# Side-chain changes in a minibinder against TnpV

The binder covered a largely helical surface of the TnpV protein from Erysipelotrichaceae, where exposed hydrophobic side chains lay among lysines and acidic residues. The 94-residue starting design met this surface with helices 1, 3 and 4 and nearby loops. All structures and binding outcomes here were computed, and none came from an assay.

Target sequence: MIKVIDVQGNYLHDTYERRAKGLVKKGRASYINECTICMGSASGKEPYMEQMTKEEMLKEIELMLKNQDYFKMALDTIEKIPTDMDKELVEQRITAVMNIVKEKETTNQKLIDLWTQMYQA

Starting binder sequence: NGGDDDEKELKRFRKIMRISREIYAEYKAEGKSPAEFFDDLREELEELLEEDDDELVREFIELVMLGKRVYKIFERADLPFPEFMLRRLVLIPQ

Predicted complex (target, then binder):
Amino acid sequence: MIKVIDVQGNYLHDTYERRAKGLVKKGRASYINECTICMGSASGKEPYMEQMTKEEMLKEIELMLKNQDYFKMALDTIEKIPTDMDKELVEQRITAVMNIVKEKETTNQKLIDLWTQMYQA
Amino acid sequence: NGGDDDEKELKRFRKIMRISREIYAEYKAEGKSPAEFFDDLREELEELLEEDDDELVREFIELVMLGKRVYKIFERADLPFPEFMLRRLVLIPQ
Repeated sequence: MIKVIDVQGNYLHDTYERRAKGLVKKGRASYINECTICMGSASGKEPYMEQMTKEEMLKEIELMLKNQDYFKMALDTIEKIPTDMDKELVEQRITAVMNIVKEKETTNQKLIDLWTQMYQA
Repeated sequence: NGGDDDEKELKRFRKIMRISREIYAEYKAEGKSPAEFFDDLREELEELLEEDDDELVREFIELVMLGKRVYKIFERADLPFPEFMLRRLVLIPQ
């Protein structure tokens, strides 16, 4: 099975190898590794992207983890919520910020999974 | 060889990651509170800073201290502090 992703790295669905090859041949997709195609990235120059070395993958993951700007902003936001206001409103604001952080972490995990697949392929 | 500064920064970051993960493992194994976790982690990072004064370590200590203040907000609001927040703080991927 070949994984199909969009240009943002979101998983779309699986497909079989013959279909994936047809999509790439038609210029609708391009391989990023032997097991994954990206829809809408129709460079057409190579059958798939160059594989990352283990060292390159680890460095990219480390750089992503090292970038904590959004996490620090979320923590700062929670700290600045007025604590003398209605308890239910405080809880709603904290929950909203937590949900944003959770969505960003989910996106980050998808990128880590993609990079790991590029190494393993 | 042209990446000496980059390599040194990554080595420091990896040491922070190793220390943070060790403290997190103790927290999970011993059933510590998040407040104890934040204090333990801060203390270990401060020891690291005394050995080698480093801006990255200082920035991470500031983040740990901020994390503890946010934990206290959750505690006062009677909200459970989410595990994914602790894992993000200690640089463990989801």

At each step, a script changed the current lead, meaning the best design so far, and the variant was compared with that lead.

## Step 1: p.Phe13Arg + p.Asp78Tyr

The entry for p.Phe13Arg + p.Asp78Tyr listed the predicted effect on binding as unfavorable. In binder helix 1, Phe13 had rested against target Glu62, Leu65 and Lys66, whereas arginine found no lasting partner. Binder loop residue 78 also lost its faint contact with target Lys87. Lost aromatic packing was a plausible cause, though neither change was isolated. The starting design remained the lead.

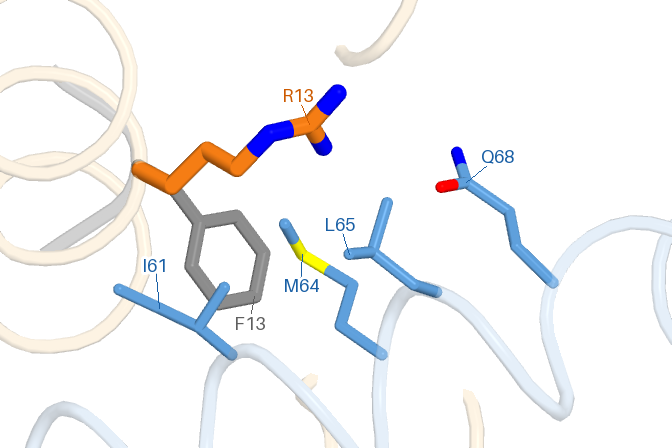
p.Phe13Arg near target Ile61, Met64, Leu65 and Gln68, with the old binder overlaid on the new pose, the old side chain gray, the new one orange and target residues blue. Throughout, dashed lines are the polar contacts of just the one model drawn; the discussion ignores those that don't recur across predictions.

## Step 2: p.Asp6Glu + p.Ala77Tyr

The pair p.Asp6Glu + p.Ala77Tyr made predicted binding stronger. Binder Asp6 in helix 1 had lacked a stable contact, but the longer glutamate reached target Leu63 and formed a salt bridge with Lys59. In helix 3, binder Ala77 had only grazed target Lys87 and Glu91. Tyrosine packed against target Lys87 and Val90 and hydrogen-bonded to the Thr83 backbone, while its own backbone bonded to Lys87. Added reach at either site may have helped, and both changes were carried forward.

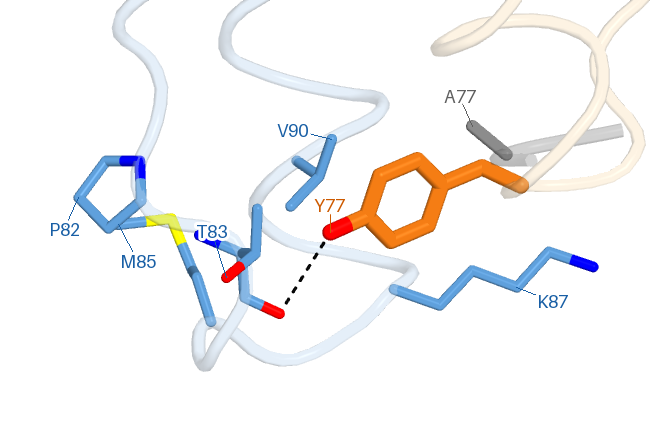
p.Ala77Tyr with target Thr83, Lys87 and Val90.

## Step 3: p.Arg14Lys

Next came p.Arg14Lys. Relative to the current lead, predicted affinity was sharply lowered. Binder Arg14 in helix 1 had formed a salt bridge with target Glu62 and leaned on Tyr119. The lysine variant could not be placed reliably, suggesting that positive charge alone did not replace arginine's reach and broad guanidinium group.

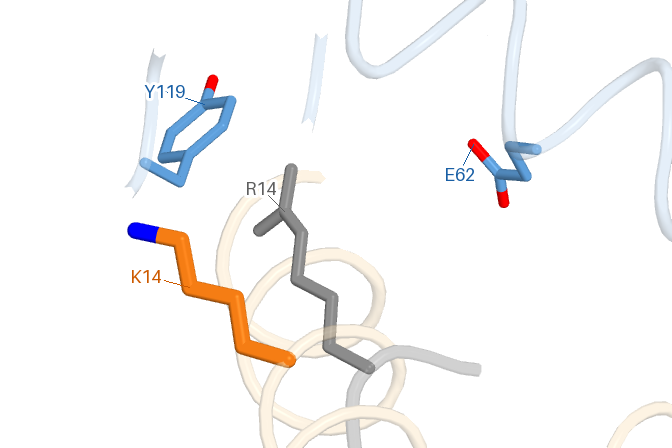
p.Arg14Lys with target Glu62 and Tyr119.

## Step 4: p.Leu79Phe

The computed effect of p.Leu79Phe on binding was strongly unfavorable. Binder loop residue Leu79 had touched target Glu91, and phenylalanine added Lys87, Val90 and Ile94. Elsewhere, however, binder Glu7 and Glu9 lost their salt bridges to target Lys59 and Lys66. The larger ring may have gained local packing at the expense of helix 1's fit.

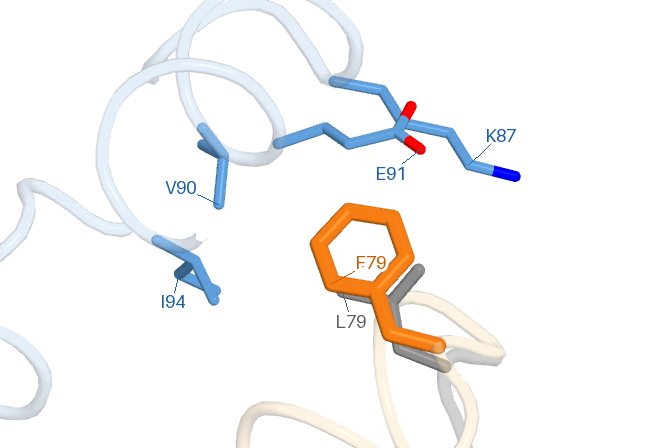
p.Leu79Phe with target Lys87, Val90, Glu91 and Ile94.

## Step 5: p.Arg14Trp

The change p.Arg14Trp made modelled binding much weaker. Tryptophan lay against target Trp115, Thr116, Tyr119 and Gln120, but arginine's bridge to target Glu62 was gone, and binder Glu6 and Leu10 left target Leu63. The new aromatic packing apparently could not make up for these losses.

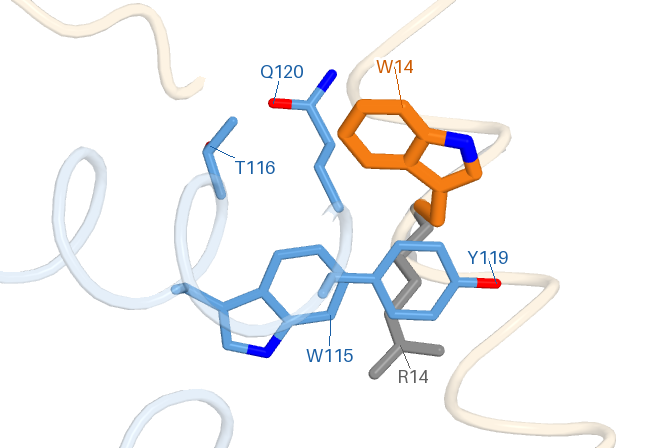
p.Arg14Trp with target Trp115, Thr116, Tyr119 and Gln120, the old binder overlaid on the new pose.

## Step 6: p.Arg14Glu + p.Leu79Phe

With p.Arg14Glu + p.Leu79Phe, expected affinity fell far below that of the current lead. No dependable complex emerged. Glutamate put a negative charge where binder Arg14 had paired with target Glu62, so repulsion was plausible, but p.Leu79Phe had already been costly alone.

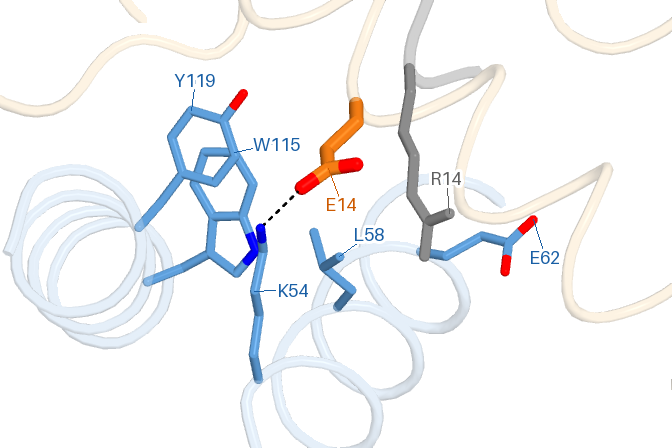
p.Arg14Glu with target Lys54, Leu58, Glu62, Trp115 and Tyr119.

## Step 7: p.Met17Lys + p.Phe84Glu

The entry for p.Met17Lys + p.Phe84Glu showed a very unfavorable predicted effect on binding. Binder Met17 in helix 1 had contacted target Trp115, and binder Phe84 in helix 4 had covered target Met98, Val101 and Lys102. Charged groups probably suited these largely nonpolar contacts poorly, although the variant's placement was too uncertain to show it.

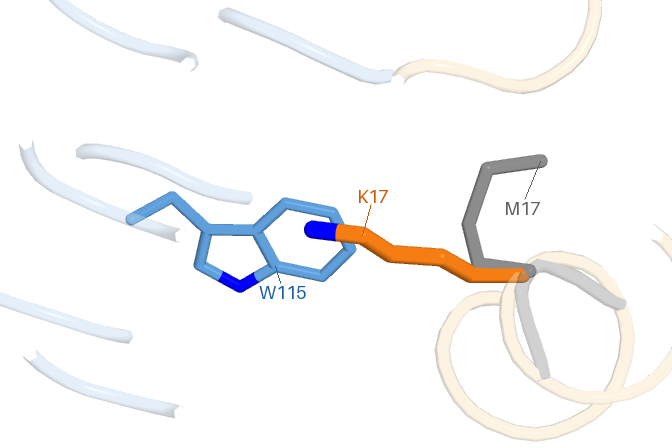
p.Met17Lys beside target Trp115, the variant overlaid on the earlier pose.

## Step 8: p.Phe13Ile + p.Gln94Phe

Together, p.Phe13Ile + p.Gln94Phe made predicted binding far weaker, and no trustworthy arrangement was found. The binder's terminal Gln94 had only brushed target Gln109, while its Phe13 had spanned target Glu62, Leu65 and Lys66. Branched isoleucine may have been a poor substitute for the flat ring, though the terminal change could also have contributed.

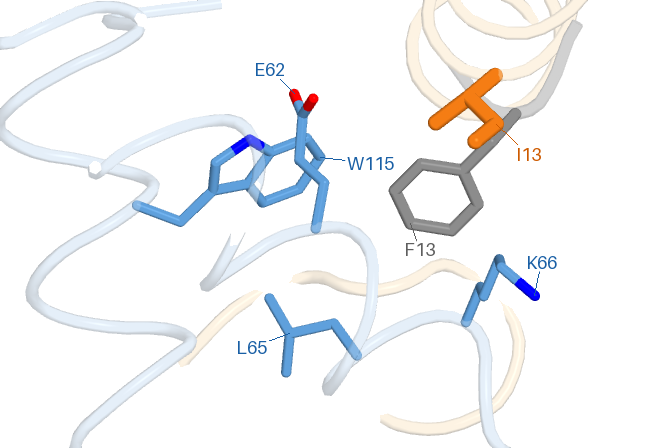
p.Phe13Ile with target Glu62, Leu65, Lys66 and Trp115, overlaid on the earlier pose.

## Step 9: p.Glu9Leu + p.Leu10Ile

This step combined p.Glu9Leu + p.Leu10Ile in helix 1. Modelled affinity was greatly lowered. Binder Glu9 had bridged to target Lys66, and binder Leu10 had sat against target Lys59, Glu62 and Leu63. The binder shifted, bringing both new side chains to target Leu58 and the isoleucine also to Lys54 and Met57. Removing the charge pair may have let the helix slip.

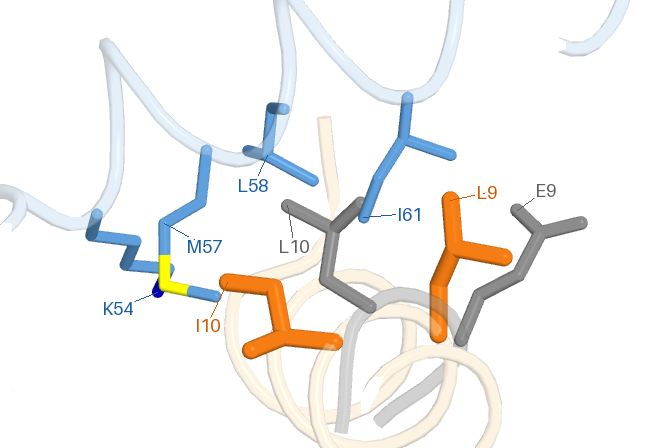
p.Glu9Leu + p.Leu10Ile with target Lys54, Met57, Leu58 and Ile61, the old binder overlaid on the new pose.

## Step 10: p.Glu9Ser

For p.Glu9Ser, the predicted effect on binding was strongly unfavorable, and the binder's position became uncertain. Short, neutral serine could not reproduce the salt bridge to target Lys66, which suggested that this lead depended on the glutamate.

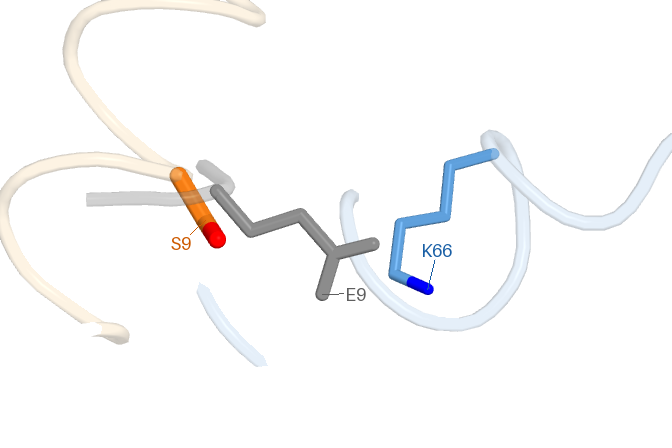
p.Glu9Ser beside target Lys66, overlaid on the earlier pose.

## Step 11: p.Glu59Ser + p.Leu66Lys

The helix 3 pair p.Glu59Ser + p.Leu66Lys made computed binding stronger. Binder Glu59 had lacked a steady partner, whereas serine hydrogen-bonded to target Lys72. Binder Leu66 had touched target Leu75 and Glu79. Lysine kept the Leu75 contact and formed salt bridges with target Asp76 and Glu79. Its hydrocarbon stem and charged tip seemed suited to this mixed patch, though its contribution was not separated from serine's. Both changes entered the lead.

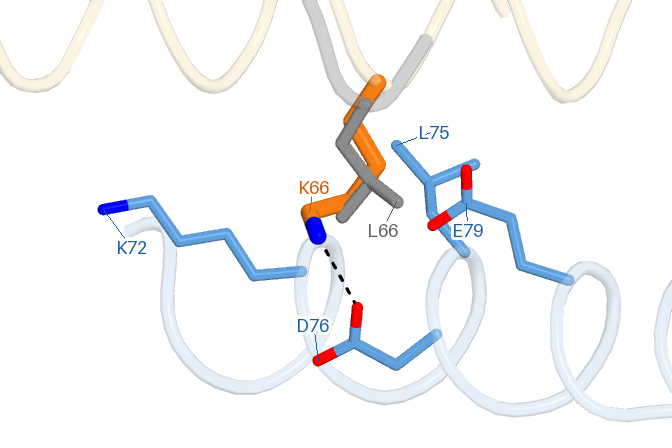
p.Leu66Lys with target Lys72, Leu75, Asp76 and Glu79.

## Step 12: p.Tyr77Ala + p.Phe84Glu

Next was p.Tyr77Ala + p.Phe84Glu. Against the current lead, predicted affinity dropped steeply. Alanine scarcely reached target Lys87 and Val90, where tyrosine had packed, and glutamate kept none of phenylalanine's contacts with target Met98, Val101 and Lys102. Losing either ring could have explained the decline.

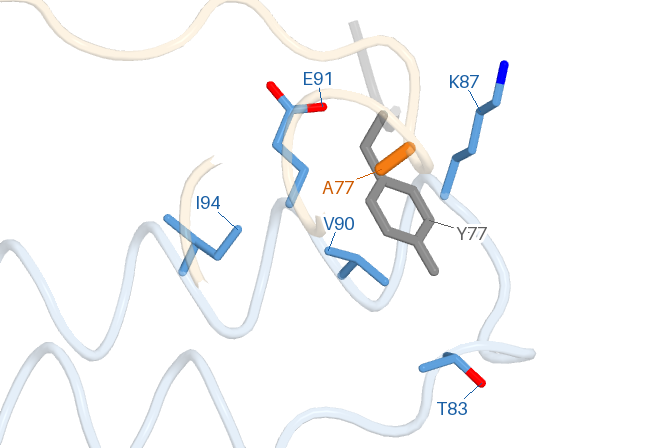
p.Tyr77Ala with target Thr83, Lys87, Val90, Glu91 and Ile94.

## Step 13: p.Glu7Trp + p.Lys66Trp

The entry for p.Glu7Trp + p.Lys66Trp gave the modelled effect on binding as very unfavorable. Binder Glu7 in helix 1 had paired with target Lys59, and binder Lys66 with target Asp76 and Glu79. No credible pose resulted, perhaps because the tryptophans added bulk while removing complementary charges.

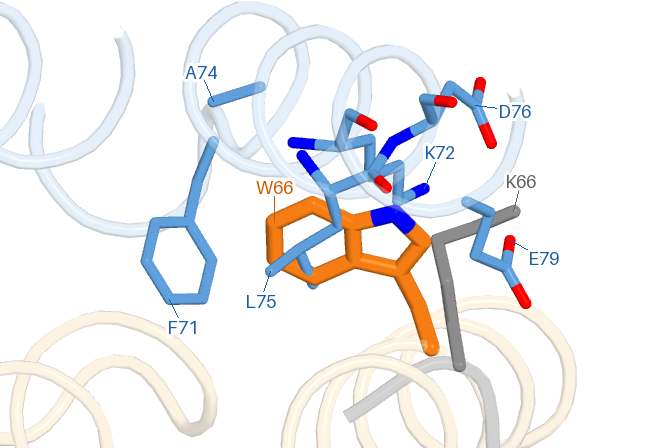
p.Lys66Trp with target Phe71, Leu75, Asp76 and Glu79, overlaid on the earlier pose.

## Step 14: p.Arg69Leu + p.Ile73Tyr

In helix 3, p.Arg69Leu + p.Ile73Tyr made expected binding much weaker and left the pose in doubt. Binder Arg69 had bridged to target Glu79, and binder Ile73 had fitted against target Ile78 and Glu79. Leucine could not keep that bridge, and tyrosine may have crowded the site.

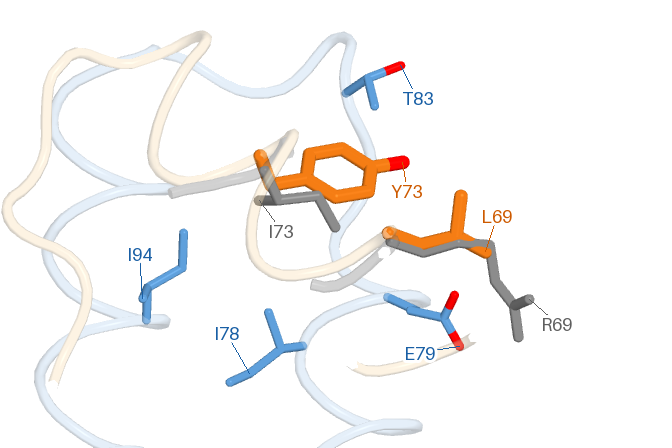
p.Arg69Leu + p.Ile73Tyr with target Ile78, Glu79, Thr83 and Ile94, overlaid on the earlier pose.

## Step 15: p.Leu91Phe

With p.Leu91Phe, predicted affinity was raised relative to the current lead. In the binder's terminal loop, leucine had contacted target Leu65 and Ile112, whereas phenylalanine lay against Leu65 and Gln68. The backbones of binder Arg88 and Leu89 gained hydrogen bonds to target Gln68, and Arg88 also bonded to target Tyr70. The ring may have seated this segment better, and the change was kept.

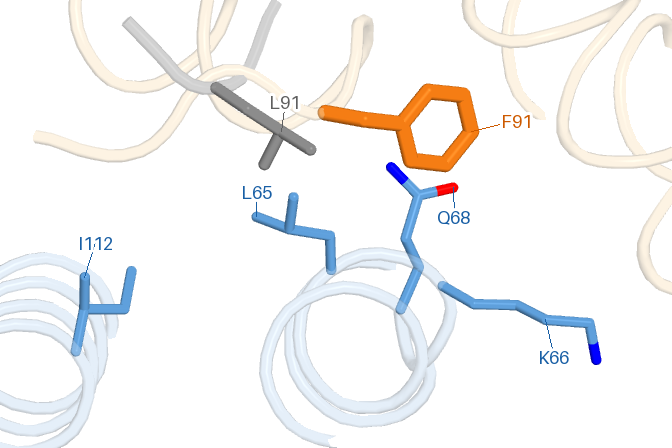
p.Leu91Phe with target Leu65, Lys66, Gln68 and Ile112.

## Step 16: p.Lys66Arg + p.Met85Leu

The computed effect of p.Lys66Arg + p.Met85Leu on binding was unfavorable. Arginine kept lysine's packing and its bridge to target Glu79, but not the bridge to Asp76. In binder helix 4, Leu85 touched target Phe71 and Met98 as methionine had. The missing bridge was a possible cause, though binder Leu63 also lost contact with target Gln68.

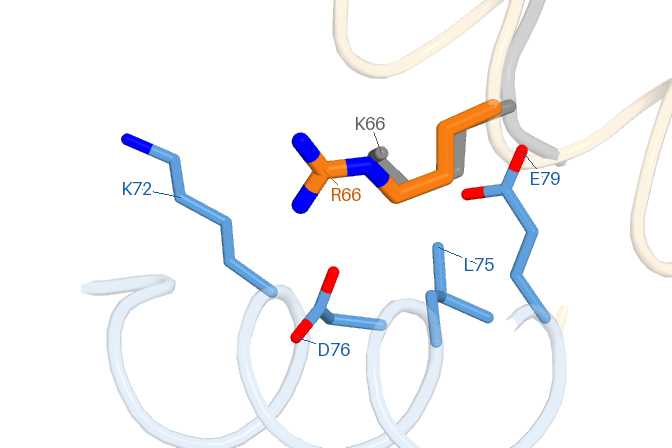
p.Lys66Arg with target Lys72, Leu75, Asp76 and Glu79.

## Step 17: p.Glu9Gln + p.Leu10Trp

The pair p.Glu9Gln + p.Leu10Trp left predicted binding about the same. Glutamine gave up the bridge to target Lys66, while tryptophan extended leucine's contact with target Lys59 to Glu62, Leu63 and Lys66. Broader packing may have offset the lost charge pair. The lead was unchanged.

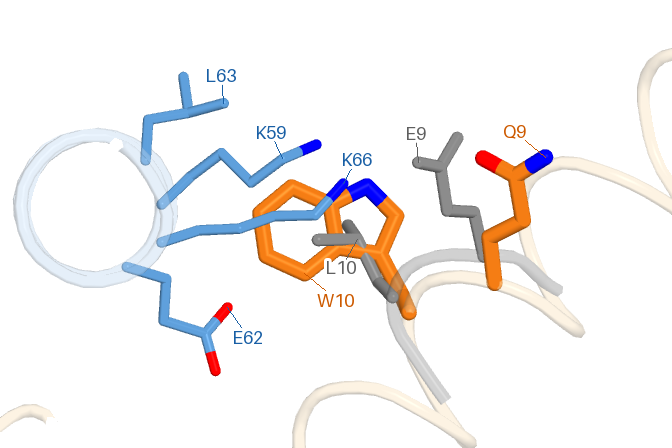
p.Glu9Gln + p.Leu10Trp with target Lys59, Glu62, Leu63 and Lys66.

## The final design and what the predictions favored

The best design came from step 15 and carried p.Asp6Glu + p.Glu59Ser + p.Leu66Lys + p.Ala77Tyr + p.Leu91Phe. Its predicted binding was far better than that of the start.

Final binder sequence: NGGDDEEKELKRFRKIMRISREIYAEYKAEGKSPAEFFDDLREELEELLEEDDDELVRSFIELVMKGKRVYKIFERYDLPFPEFMLRRLVFIPQ

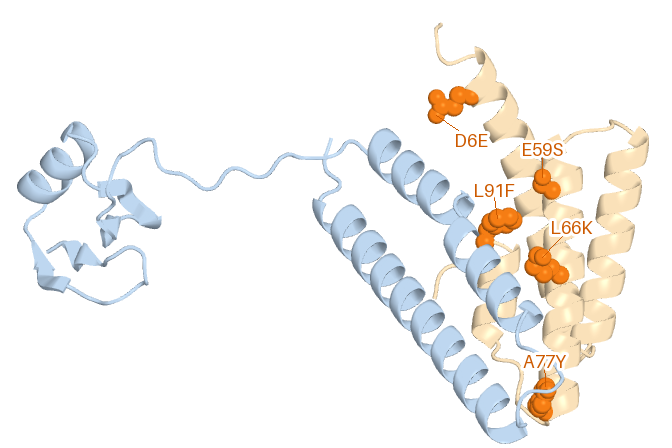
The final complex, with the target pale blue, the binder pale orange and side chains that differ from the start as orange spheres.

In binder helix 1, the predictions favored matched charges: Glu6 facing target Lys59, Glu9 facing target Lys66, and Arg14 facing target Glu62, with the binder's Phe13 ring packed alongside. Neither lysine nor tryptophan could replace Arg14, and losing Glu9 was tolerated only as glutamine accompanied by Trp10.

In binder helix 3, they favored Lys66 and Arg69 at the acidic patch of target Asp76 and Glu79, aliphatic Ile73 on target Ile78, and Tyr77 over target Lys87 and Val90. In helix 4, they favored Phe84 over target Met98 and Val101. These preferences all rested on paired changes. Binder Phe91, against target Leu65 and Gln68, was the only gain traced to a single change. Nearby, binder Arg88 supplied hydrogen bonds and a salt bridge to target Glu105, but was never varied.

The predictions generally disfavored removing salt bridges, replacing interface rings with charged or smaller side chains, and enlarging binder Leu79 to phenylalanine. Extra local contacts were no guarantee of a better design when helix 1 lost its charge pairs along the way.